User: The target is an amidase from Paenibacillus.

Target sequence: MNIDSVYLQYSSKVSNETYRNFISSLQKEGVDVYALDGAPDWGITDHESKDQFLDWFHNYQADAPLHEQFKGIHLDIEPYLLENWEANQEEIIYQFQTLLLQLKNFAENRNTSLGVDIPFWFDEIPFDNKYGQGYLSQWLIQNTDETTIMAYRNFAEGKNGIIDISTQEVDWAEQENKKITIALETEKTPEEHISFYNKNKHTLDSEIKHVQDHYKGRIAGIAIHSFESMKKRSQ

Starting minibinder: MTTEFFVESDELDDDGISRIEDVTLEYDPETDKYHFRLIVYDFDRETNELIELEDEIFDLGSGGIAIELPNVQFLE

This is the structural model for those sequences.
């Protein structure tokens, strides 16, 4: 199992020199690094953390040589986590779509990609507004460069397995000639069936292989969510 | 070359034991290549005991696997 991509959370505490060293080390091995950020309310207001991230990304990419640049931006916004999601869904969806079109333009103007996380159930969320009519996940796939579907189940095959819940989005991504990645959860969760936390590494590797064998070249890969915080080694 | 960082999960299980996952980007001078290394521990916060559970190497390059690093502290 070889790693070829990293989604790296932006932190204002990290120097640009550190980012450049990290990226060049991984680029040497053929590994692309994407700048990760996002919050549920980025579409609602002029969010200070959004502006900070975008200003930083612009300056970083302008200053860094190509082999030290991020490949793109990867966003984990999850607007359904907003308190009023159910009550204000139409407006929140519209605001989310508006934000993503702005960020797509931002990324294109910098010759970088825009990727976005989507939950597997967005294929059942309809929209009908000035951006068109359809299902939210289909629109997101059409209007970004890459999507990562959060297919959080701990088994590949069968009803409600990883393949079953991801099929619609993979079909849409193929129709649109867009990259799609299937994300799996490994952190502890309240519901056992959505994470590999209680599964050993052999089981995780086996289920990954089943998903990869099923989809083959129809997906860009598998993303592992996630590895969390660290301690310094004492060497 | 600055090549090491760590990622850790610090959530307690039902027994008051933390599962700690240390991820390091290591350089191997013998192969002139980098890899990720994952070491997983159980840590009992009452006894301050650390028990290594796993020590795995993840090779880099074409393989179709992405990892998310949401809480990285770069340590030099």
């Amino acid at each position: 199992m070889n790693i070829d991509s990293v989604y790296l959370q932006y932190s204002s505490k990290v120097s640009n020199e550190t980012y450049r060293n990290f990226i060049s080390s991984l680029q040497k091995e053929g590994v692309d690094v994407y700048a990760l950020d996002g919050a549920p309310d980025w579409g609602i207001t002029d969010h200070e953390s959004k502006d900070q991230f975008l200003d930083w990304f612009h300056n970083y990419q302008a200053d860094a040589p190509l082999h030290e640049q991020f490949k793109g931006i990867h966003l984990d916004i999850e607007p359904y986590l907003l308190e009023n999601w159910e009550a204000n869904q139409e407006e929140i969806i519209y605001q989310f779509q508006t934000l993503l079109l702005q960020l797509k333009n931002f990324a294109e103007n910098r010759n970088t990609s825009l990727g976005v996380d989507i939950p597997f159930w967005f294929d059942e969320i309809p929209f009908d507004n000035k951006y068109g009519q359809g299902y939210l996940s289909q629109w997101l796939i059409q209007n970004t460069d890459e999507t990562t579907i959060m297919a959080y189940r701990n088994f590949a095959e069968g009803k409600n397995g990883i393949i079953d819940i991801s099929t619609q989005e993979v079909d849409w991504a193929e129709q649109e000639n867009k990259k799609i990645t299937i994300a799996l959860e490994t952190e502890k969760t309240p519901e056992e069936h959505i994470s590999f936390y209680n599964k050993n590494k052999h089981t995780l590797d086996s289920e990954i292989k089943h998903v990869q064998d099923h989809y083959k070249g129809r997906i860009a890969g598998i993303a592992i969510h996630s590895f969390e915080s660290m301690k310094k080694r004492s060497q | 070359m600055t090549t090491e960082f760590f990622v850790e999960s610090d959530e307690l299980d039902d027994d008051g034991i933390s599962r700690i996952e240390d991820v390091t980007l290591e350089y191997d001078p013998e192969t002139d290549k980098y890899h990720f290394r994952l070491i997983v521990y159980d840590f009992d916060r009452e006894t301050n005991e650390l028990i290594e559970l796993e020590d795995e190497i993840f090779d880099l390059g074409s393989g179709g696997i992405a990892i998310e690093l949401p809480n990285v502290q770069f340590l030099e």

Reply: Every structure and binding outcome here is computed, not measured.

User: The binder's Phe6 rests against the target's Met230, Lys231 and Lys232, Phe74 against Val14, Thr18 and Phe22, and Glu76 grazes Thr18 and Lys232. Does F6E/F74V/E76D retain less affinity than the starting design?

Reply: Yes, far less is predicted, and the mutant cannot be placed reliably. Losing aromatic surface may be responsible, but no single substitution can be blamed.

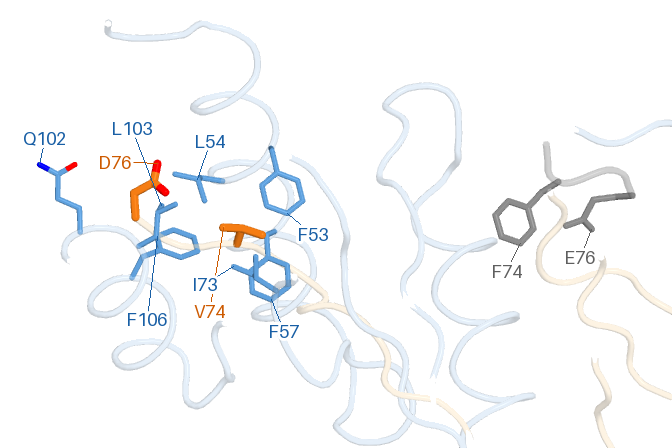
F74V/E76D laid onto the parent's pose near target Phe53, Leu54 and Phe57, with old side chains gray, new ones orange and target residues blue. These views use one predicted model apiece and draw its polar contacts as dashes; the text counts only contacts that most of the models share.

User: Phe58, on a binder strand, touches the target's Ile3 and Lys201. How does F58Y affect the favourability of binding?

Reply: It goes up in the prediction, making this mutant the parent. Tyr58 keeps those contacts and adds the target's Met1 and Phe227, while binder Ile67 meets target Ile224. The hydroxyl probably extends the ring's reach without sacrificing its packing.

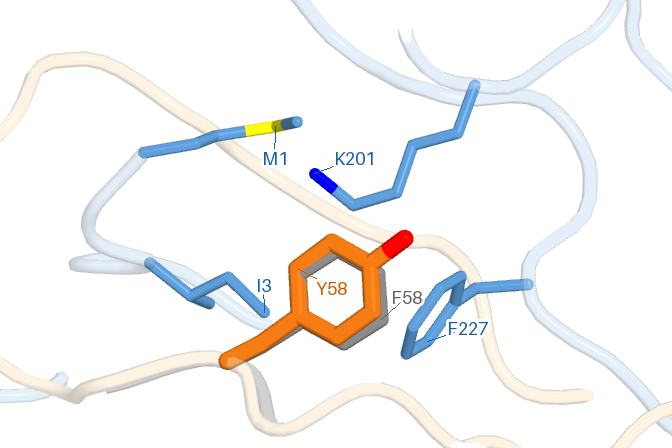
F58Y with target Met1, Ile3, Lys201 and Phe227.

User: The binder's loop residue Asp59 makes a backbone hydrogen bond with target Ile3. Does D59R help or hurt?

Reply: Neither, by prediction, so the parent stays. Arg59 keeps the bond, which needs no particular side chain and may explain why reversing the charge matters so little.

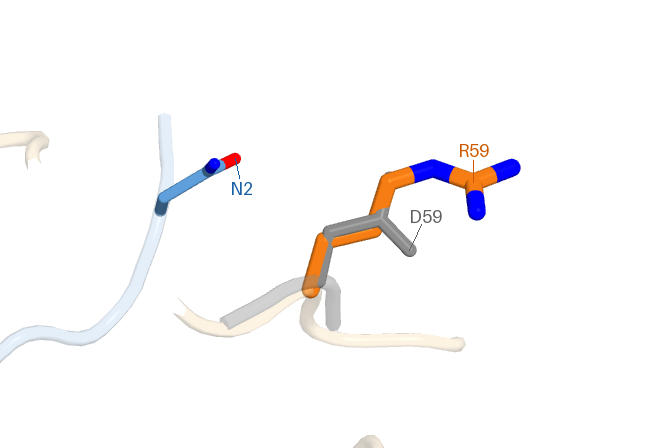
D59R beside target Asn2.

User: Binder Leu38 touches target Phe227, Glu54 has no lasting contact, and Pro70 brushes target Gln9 and Ser226. Does L38F/E54D/P70I lose affinity?

Reply: No, predicted affinity is about the same, and the parent is kept. Phe38 adds target Lys231, Asp54 forms a salt bridge with that lysine, and Ile70 settles against Gln9 and Ser226. Losses elsewhere, including binder Tyr58's contact with target Ile3, may offset these gains.

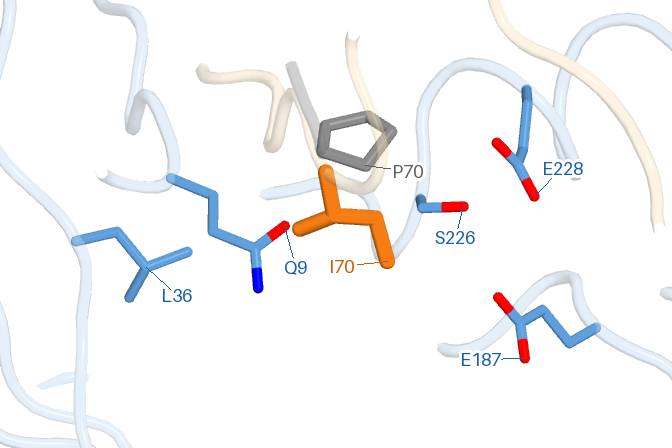
P70I with target Gln9, Ser226 and Glu228.

User: Binder Leu25 lies against the target's helical Phe22 and Leu26, Lys33 against Glu29, and Phe36 against Val6 and Leu26. What does L25Y/K33R/F36L do to binding?

Reply: It becomes far less favourable in the prediction, with no dependable binding arrangement. Reshaping two residues that share target Leu26 may spoil a hydrophobic fit, though their effects are not separated.

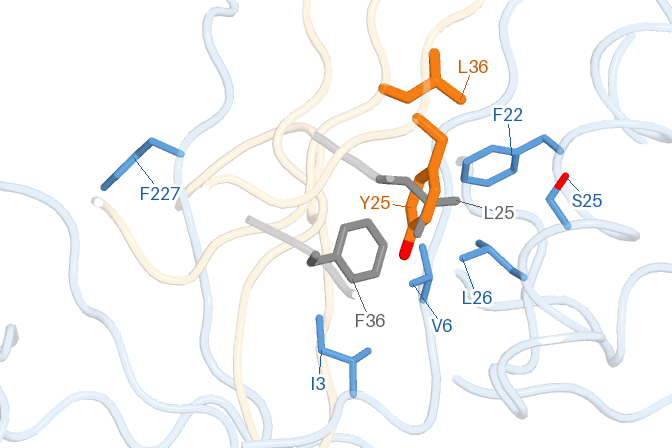
L25Y/F36L with target Val6, Phe22 and Leu26.

User: Binder Asp10 grazes target Arg233. Leu25 meets target Phe22 and Leu26, while Tyr34 contacts Ser25, Lys28 and Glu29, hydrogen bonding to Ser25 and, through backbone, Glu29. Does D10G/L25I/Y34H help or hurt?

Reply: It is predicted to hurt badly. Gly10 has no stable contact, Ile25 loses Leu26, and His34 gains a hydrogen bond to Glu29 but loses Lys28 and the Ser25 bond. Binder Asp32 also loses its backbone bond to Lys28, so a looser hold on this helix is a plausible cause.

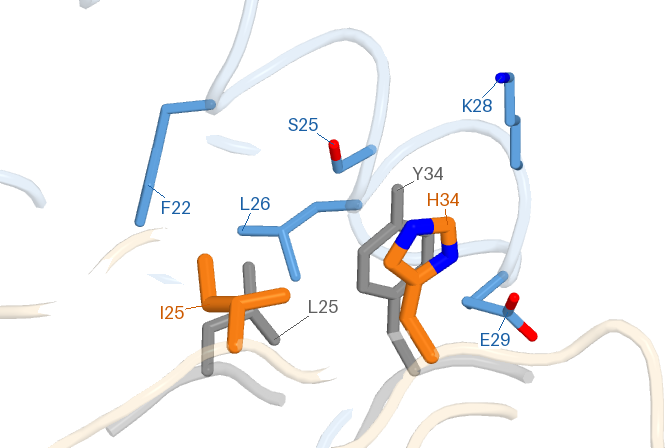
L25I/Y34H with target Phe22, Ser25, Leu26, Lys28 and Glu29.

User: Back at binder Asp59, with its backbone bond to target Ile3, does D59P weaken affinity?

Reply: No, computed affinity hardly moves, and the parent stands. Pro59 preserves the bond and touches target Asn2. As with arginine, the backbone seems to be what counts.

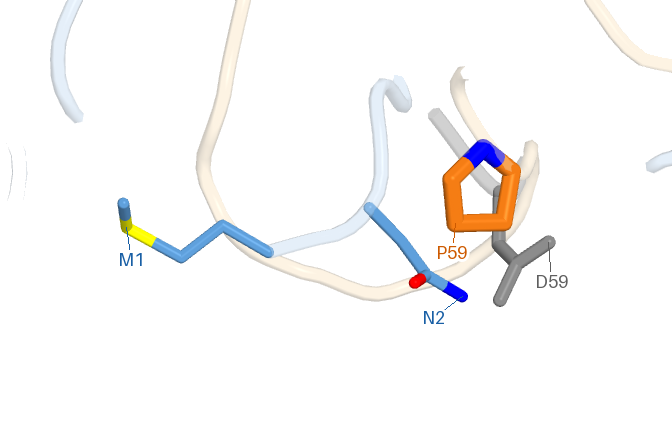
D59P with target Met1 and Asn2.

User: Binder Leu25 touches target Phe22 and Leu26, Pro70 skims Gln9 and Ser226, and Val72 meets Leu8. How does L25Y/P70I/V72P affect binding?

Reply: Predicted favourability falls sharply. Tyr25 adds a hydrogen bond to target Ser25, Ile70 a backbone bond to Glu228, and Pro72 contacts with Gln9 and Val14. However, the binder shifts, and its Asp32 and Tyr34 lose their hold on target Lys28. The bulkier tyrosine may force that shift, but the loop substitutions could too.

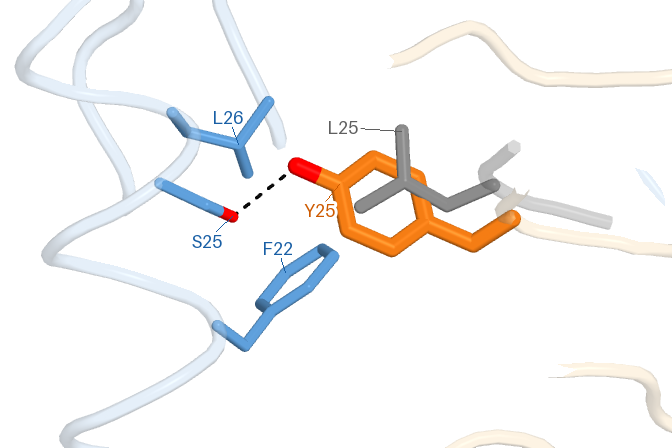
L25Y with target Phe22, Ser25 and Leu26.

User: Binder Ser9 touches target Met230, Leu25 touches Phe22 and Leu26, and Glu56 lies along Lys201. Does S9K/L25I/E56Y help or hurt?

Reply: It hurts greatly in the prediction. Lys9 meets target Glu228 instead, Ile25 keeps both partners, and Tyr56 leaves Lys201, only grazing Lys231. Losing an acid beside Lys201 may contribute, as may the binder's again reduced contact with target Lys28.

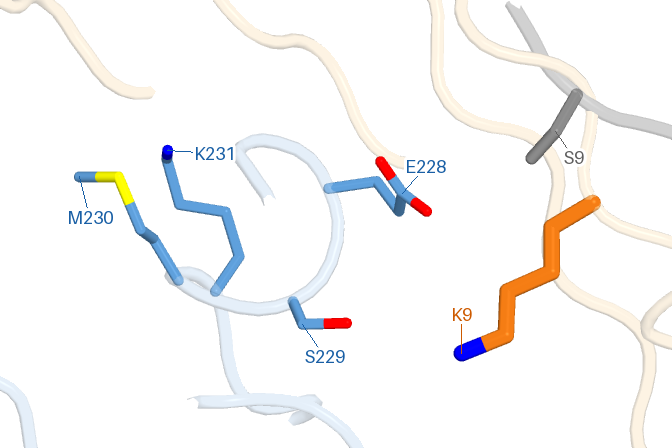
S9K with target Glu228, Ser229, Met230 and Lys231.

User: Besides Glu56 on target Lys201, the binder has Gly61 backbone-bonded to Ile3 and Pro70 lightly touching Gln9 and Ser226. Does E56D/G61H/P70N retain less affinity?

Reply: Yes, much less is predicted. Asp56 still meets Lys201, His61 keeps the bond and adds target Asn2, and Asn70 hydrogen bonds to Ser226 and the Ser229 backbone. These contacts do not explain the drop; replacing glycine and proline might strain the loops.

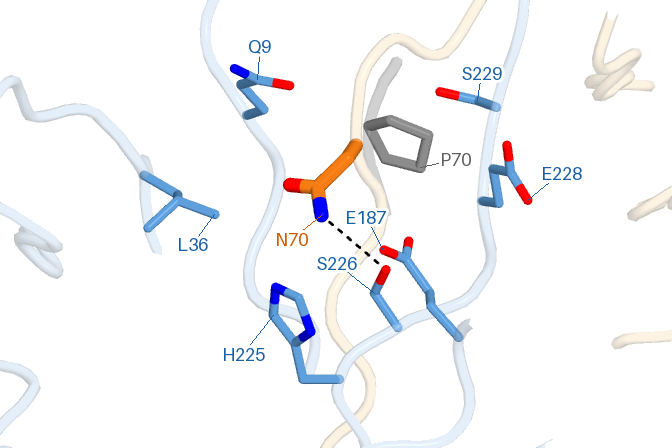
P70N with target Gln9, Ser226 and Ser229.

User: Binder Leu38 touches target Phe227, and Phe74 now touches Thr18. Ala66 sits against target Ser5, Tyr7 and Ala223, backbone-bonded to Ile222 and Ile224. How does L38F/A66T/F74E affect favourability?

Reply: It rises in the prediction, and this mutant becomes the parent. Phe38 adds target Ile3, Thr66 adds Val6 while keeping its backbone bonds, and Glu74 hydrogen bonds to Asn21. Threonine suits strands, and the larger ring may fill hydrophobic space, but the credit cannot be divided.

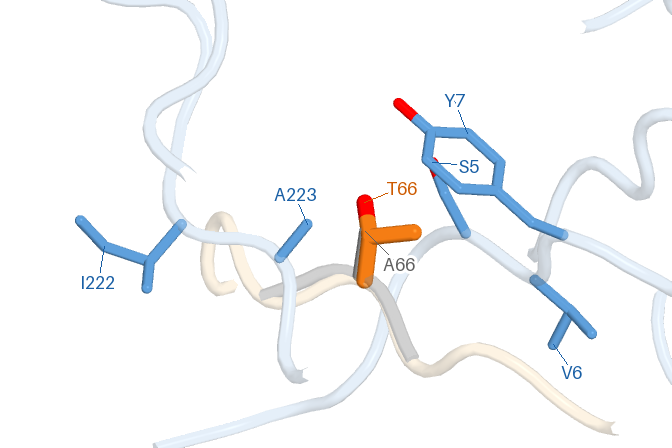
A66T with target Ser5, Val6, Tyr7, Ile222 and Ala223.

User: On the same binder strand, Glu68 contacts target Tyr7, Leu36 and His225 and bonds to the Ile224 backbone. Does E68D help or hurt?

Reply: It is predicted to hurt severely, leaving the binder's placement uncertain. The charge is unchanged, so length probably matters: aspartate has less reach and is generally less suited to strands.

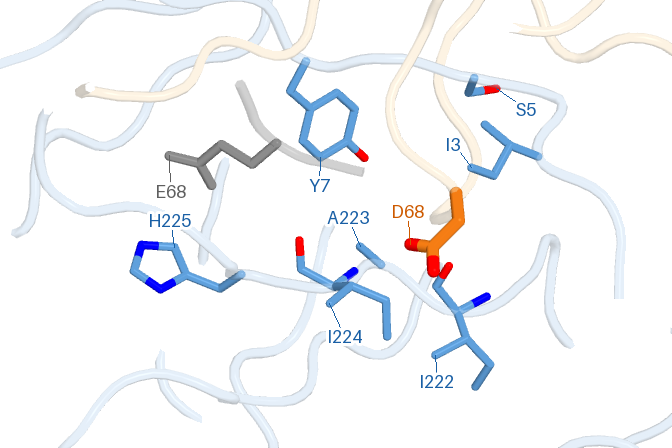
E68D laid onto the parent's pose, with target Tyr7, Ile224 and His225.

User: In this parent, binder Pro70 rests on target Phe227. Does P70I alone cost affinity?

Reply: Yes, predicted affinity is lower. Ile70 touches target Gln9 and Glu228 and makes backbone bonds with Phe227 and Ser229, while binder Phe6 loses target Arg233 and Val72 loses Tyr19. Proline may position this loop better, although the earlier tie with L38F/E54D/P70I suggests that context matters.

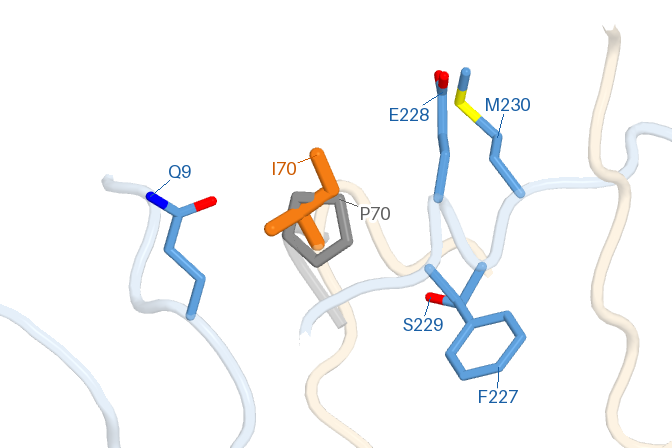
P70I with target Gln9, Phe227, Glu228 and Ser229.

User: Binder Val72 now nestles among target Leu8, Thr18, Tyr19 and Phe22. What does V72P do to favourability?

Reply: It goes down in the prediction. Pro72 trades Phe22 for target Val14, and binder Phe6 and Arg19 lose, respectively, a contact with target Arg233 and a hydrogen bond to Tyr197. Valine's branched side chain probably fits this largely hydrophobic patch better.

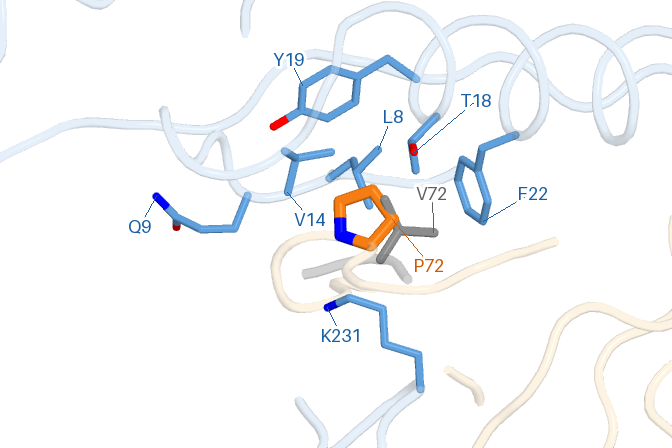
V72P with target Leu8, Val14, Thr18, Tyr19 and Phe22.

User: Binder Asp59 bonds to target Ile3, Glu68 meets Tyr7, Leu36, Ile224 and His225, and Pro70 touches Phe227. Does D59P/E68D/P70I help or hurt?

Reply: It hurts predicted binding, though less than E68D alone, for unclear reasons. Pro59 keeps its bond and adds target Asn2, while Ile70 only skims Gln9 and Glu228. Asp68 retains Tyr7 and His225 but loses Leu36 and the Ile224 backbone bond, consistent with a poorer fit for the shorter acid.

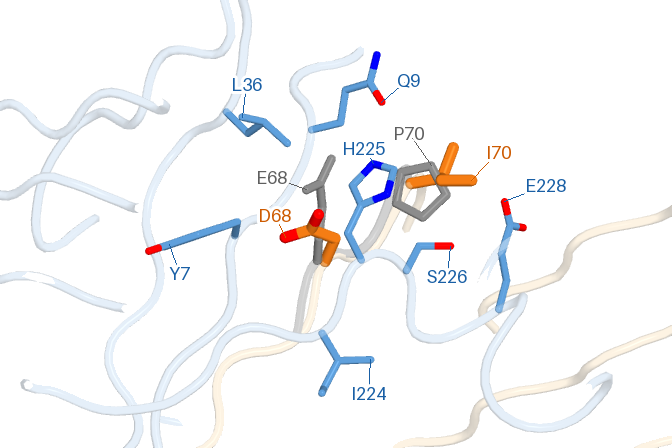
E68D/P70I with target Tyr7, Gln9, Leu36, Ile224 and His225.

User: Binder Leu25 touches target Phe22 and Leu26. Thr66 contacts target Ser5, Val6, Tyr7 and Ala223 and bonds to Ile222 and Ile224, while Glu68 reaches Tyr7, Leu36 and His225. Does L25Y/T66A/E68D retain less affinity?

Reply: Yes, far less is predicted, and no trustworthy complex emerges. E68D does that by itself, so this says little about the other substitutions.

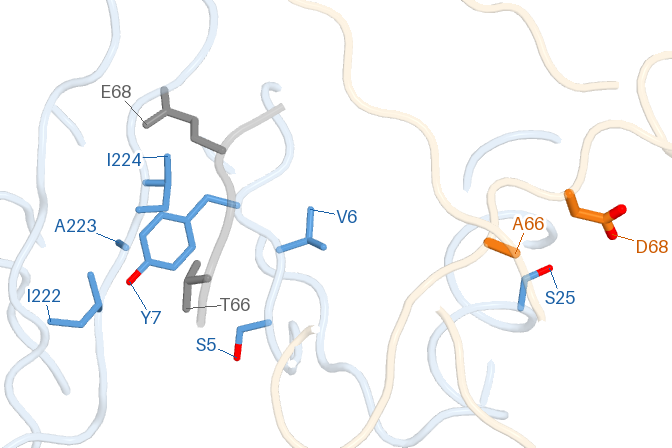
T66A/E68D laid onto the parent's pose, with target Ser5, Val6, Tyr7 and Ile224.

User: Which design comes out best, and what does this target want?

Reply: The best carries F58Y and L38F/A66T/F74E, with a confidently modelled interface and far better predicted binding than the start.

Final sequence: MTTEFFVESDELDDDGISRIEDVTLEYDPETDKYHFRFIVYDFDRETNELIELEDEIYDLGSGGITIELPNVQELE

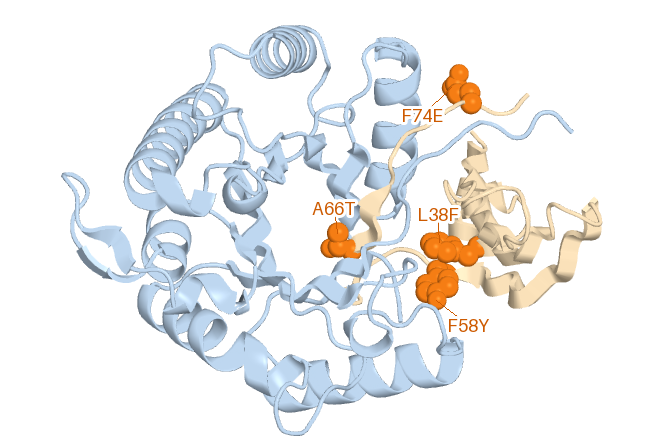
The final complex, with the target pale blue, the binder pale orange and the changed side chains as orange spheres.

The predictions favor a binder whose residues 64 to 69 pair through backbone bonds with target residues 2 to 9 on one side and Ile222 and Ile224 on the other. There they favor the longer acid, Glu68, followed by Pro70 and Val72 in the loop. Around target Ile3 they favor aromatic side chains: Tyr58, which helps on its own, and Phe38, whose benefit is seen only together with Thr66 and Glu74.

At the target helix, they favor hydrophobic Leu25 and Phe36 against Phe22 and Leu26, with Asp32 and Tyr34 holding Lys28 and its neighbours. Every mutant replacing Leu25 fares much worse, though it is never changed alone. Binder position 59 tolerates aspartate, arginine or proline. The predictions argue against shortening Glu68, putting isoleucine at 70 or proline at 72, and gaining new hydrogen bonds at the expense of the existing fit.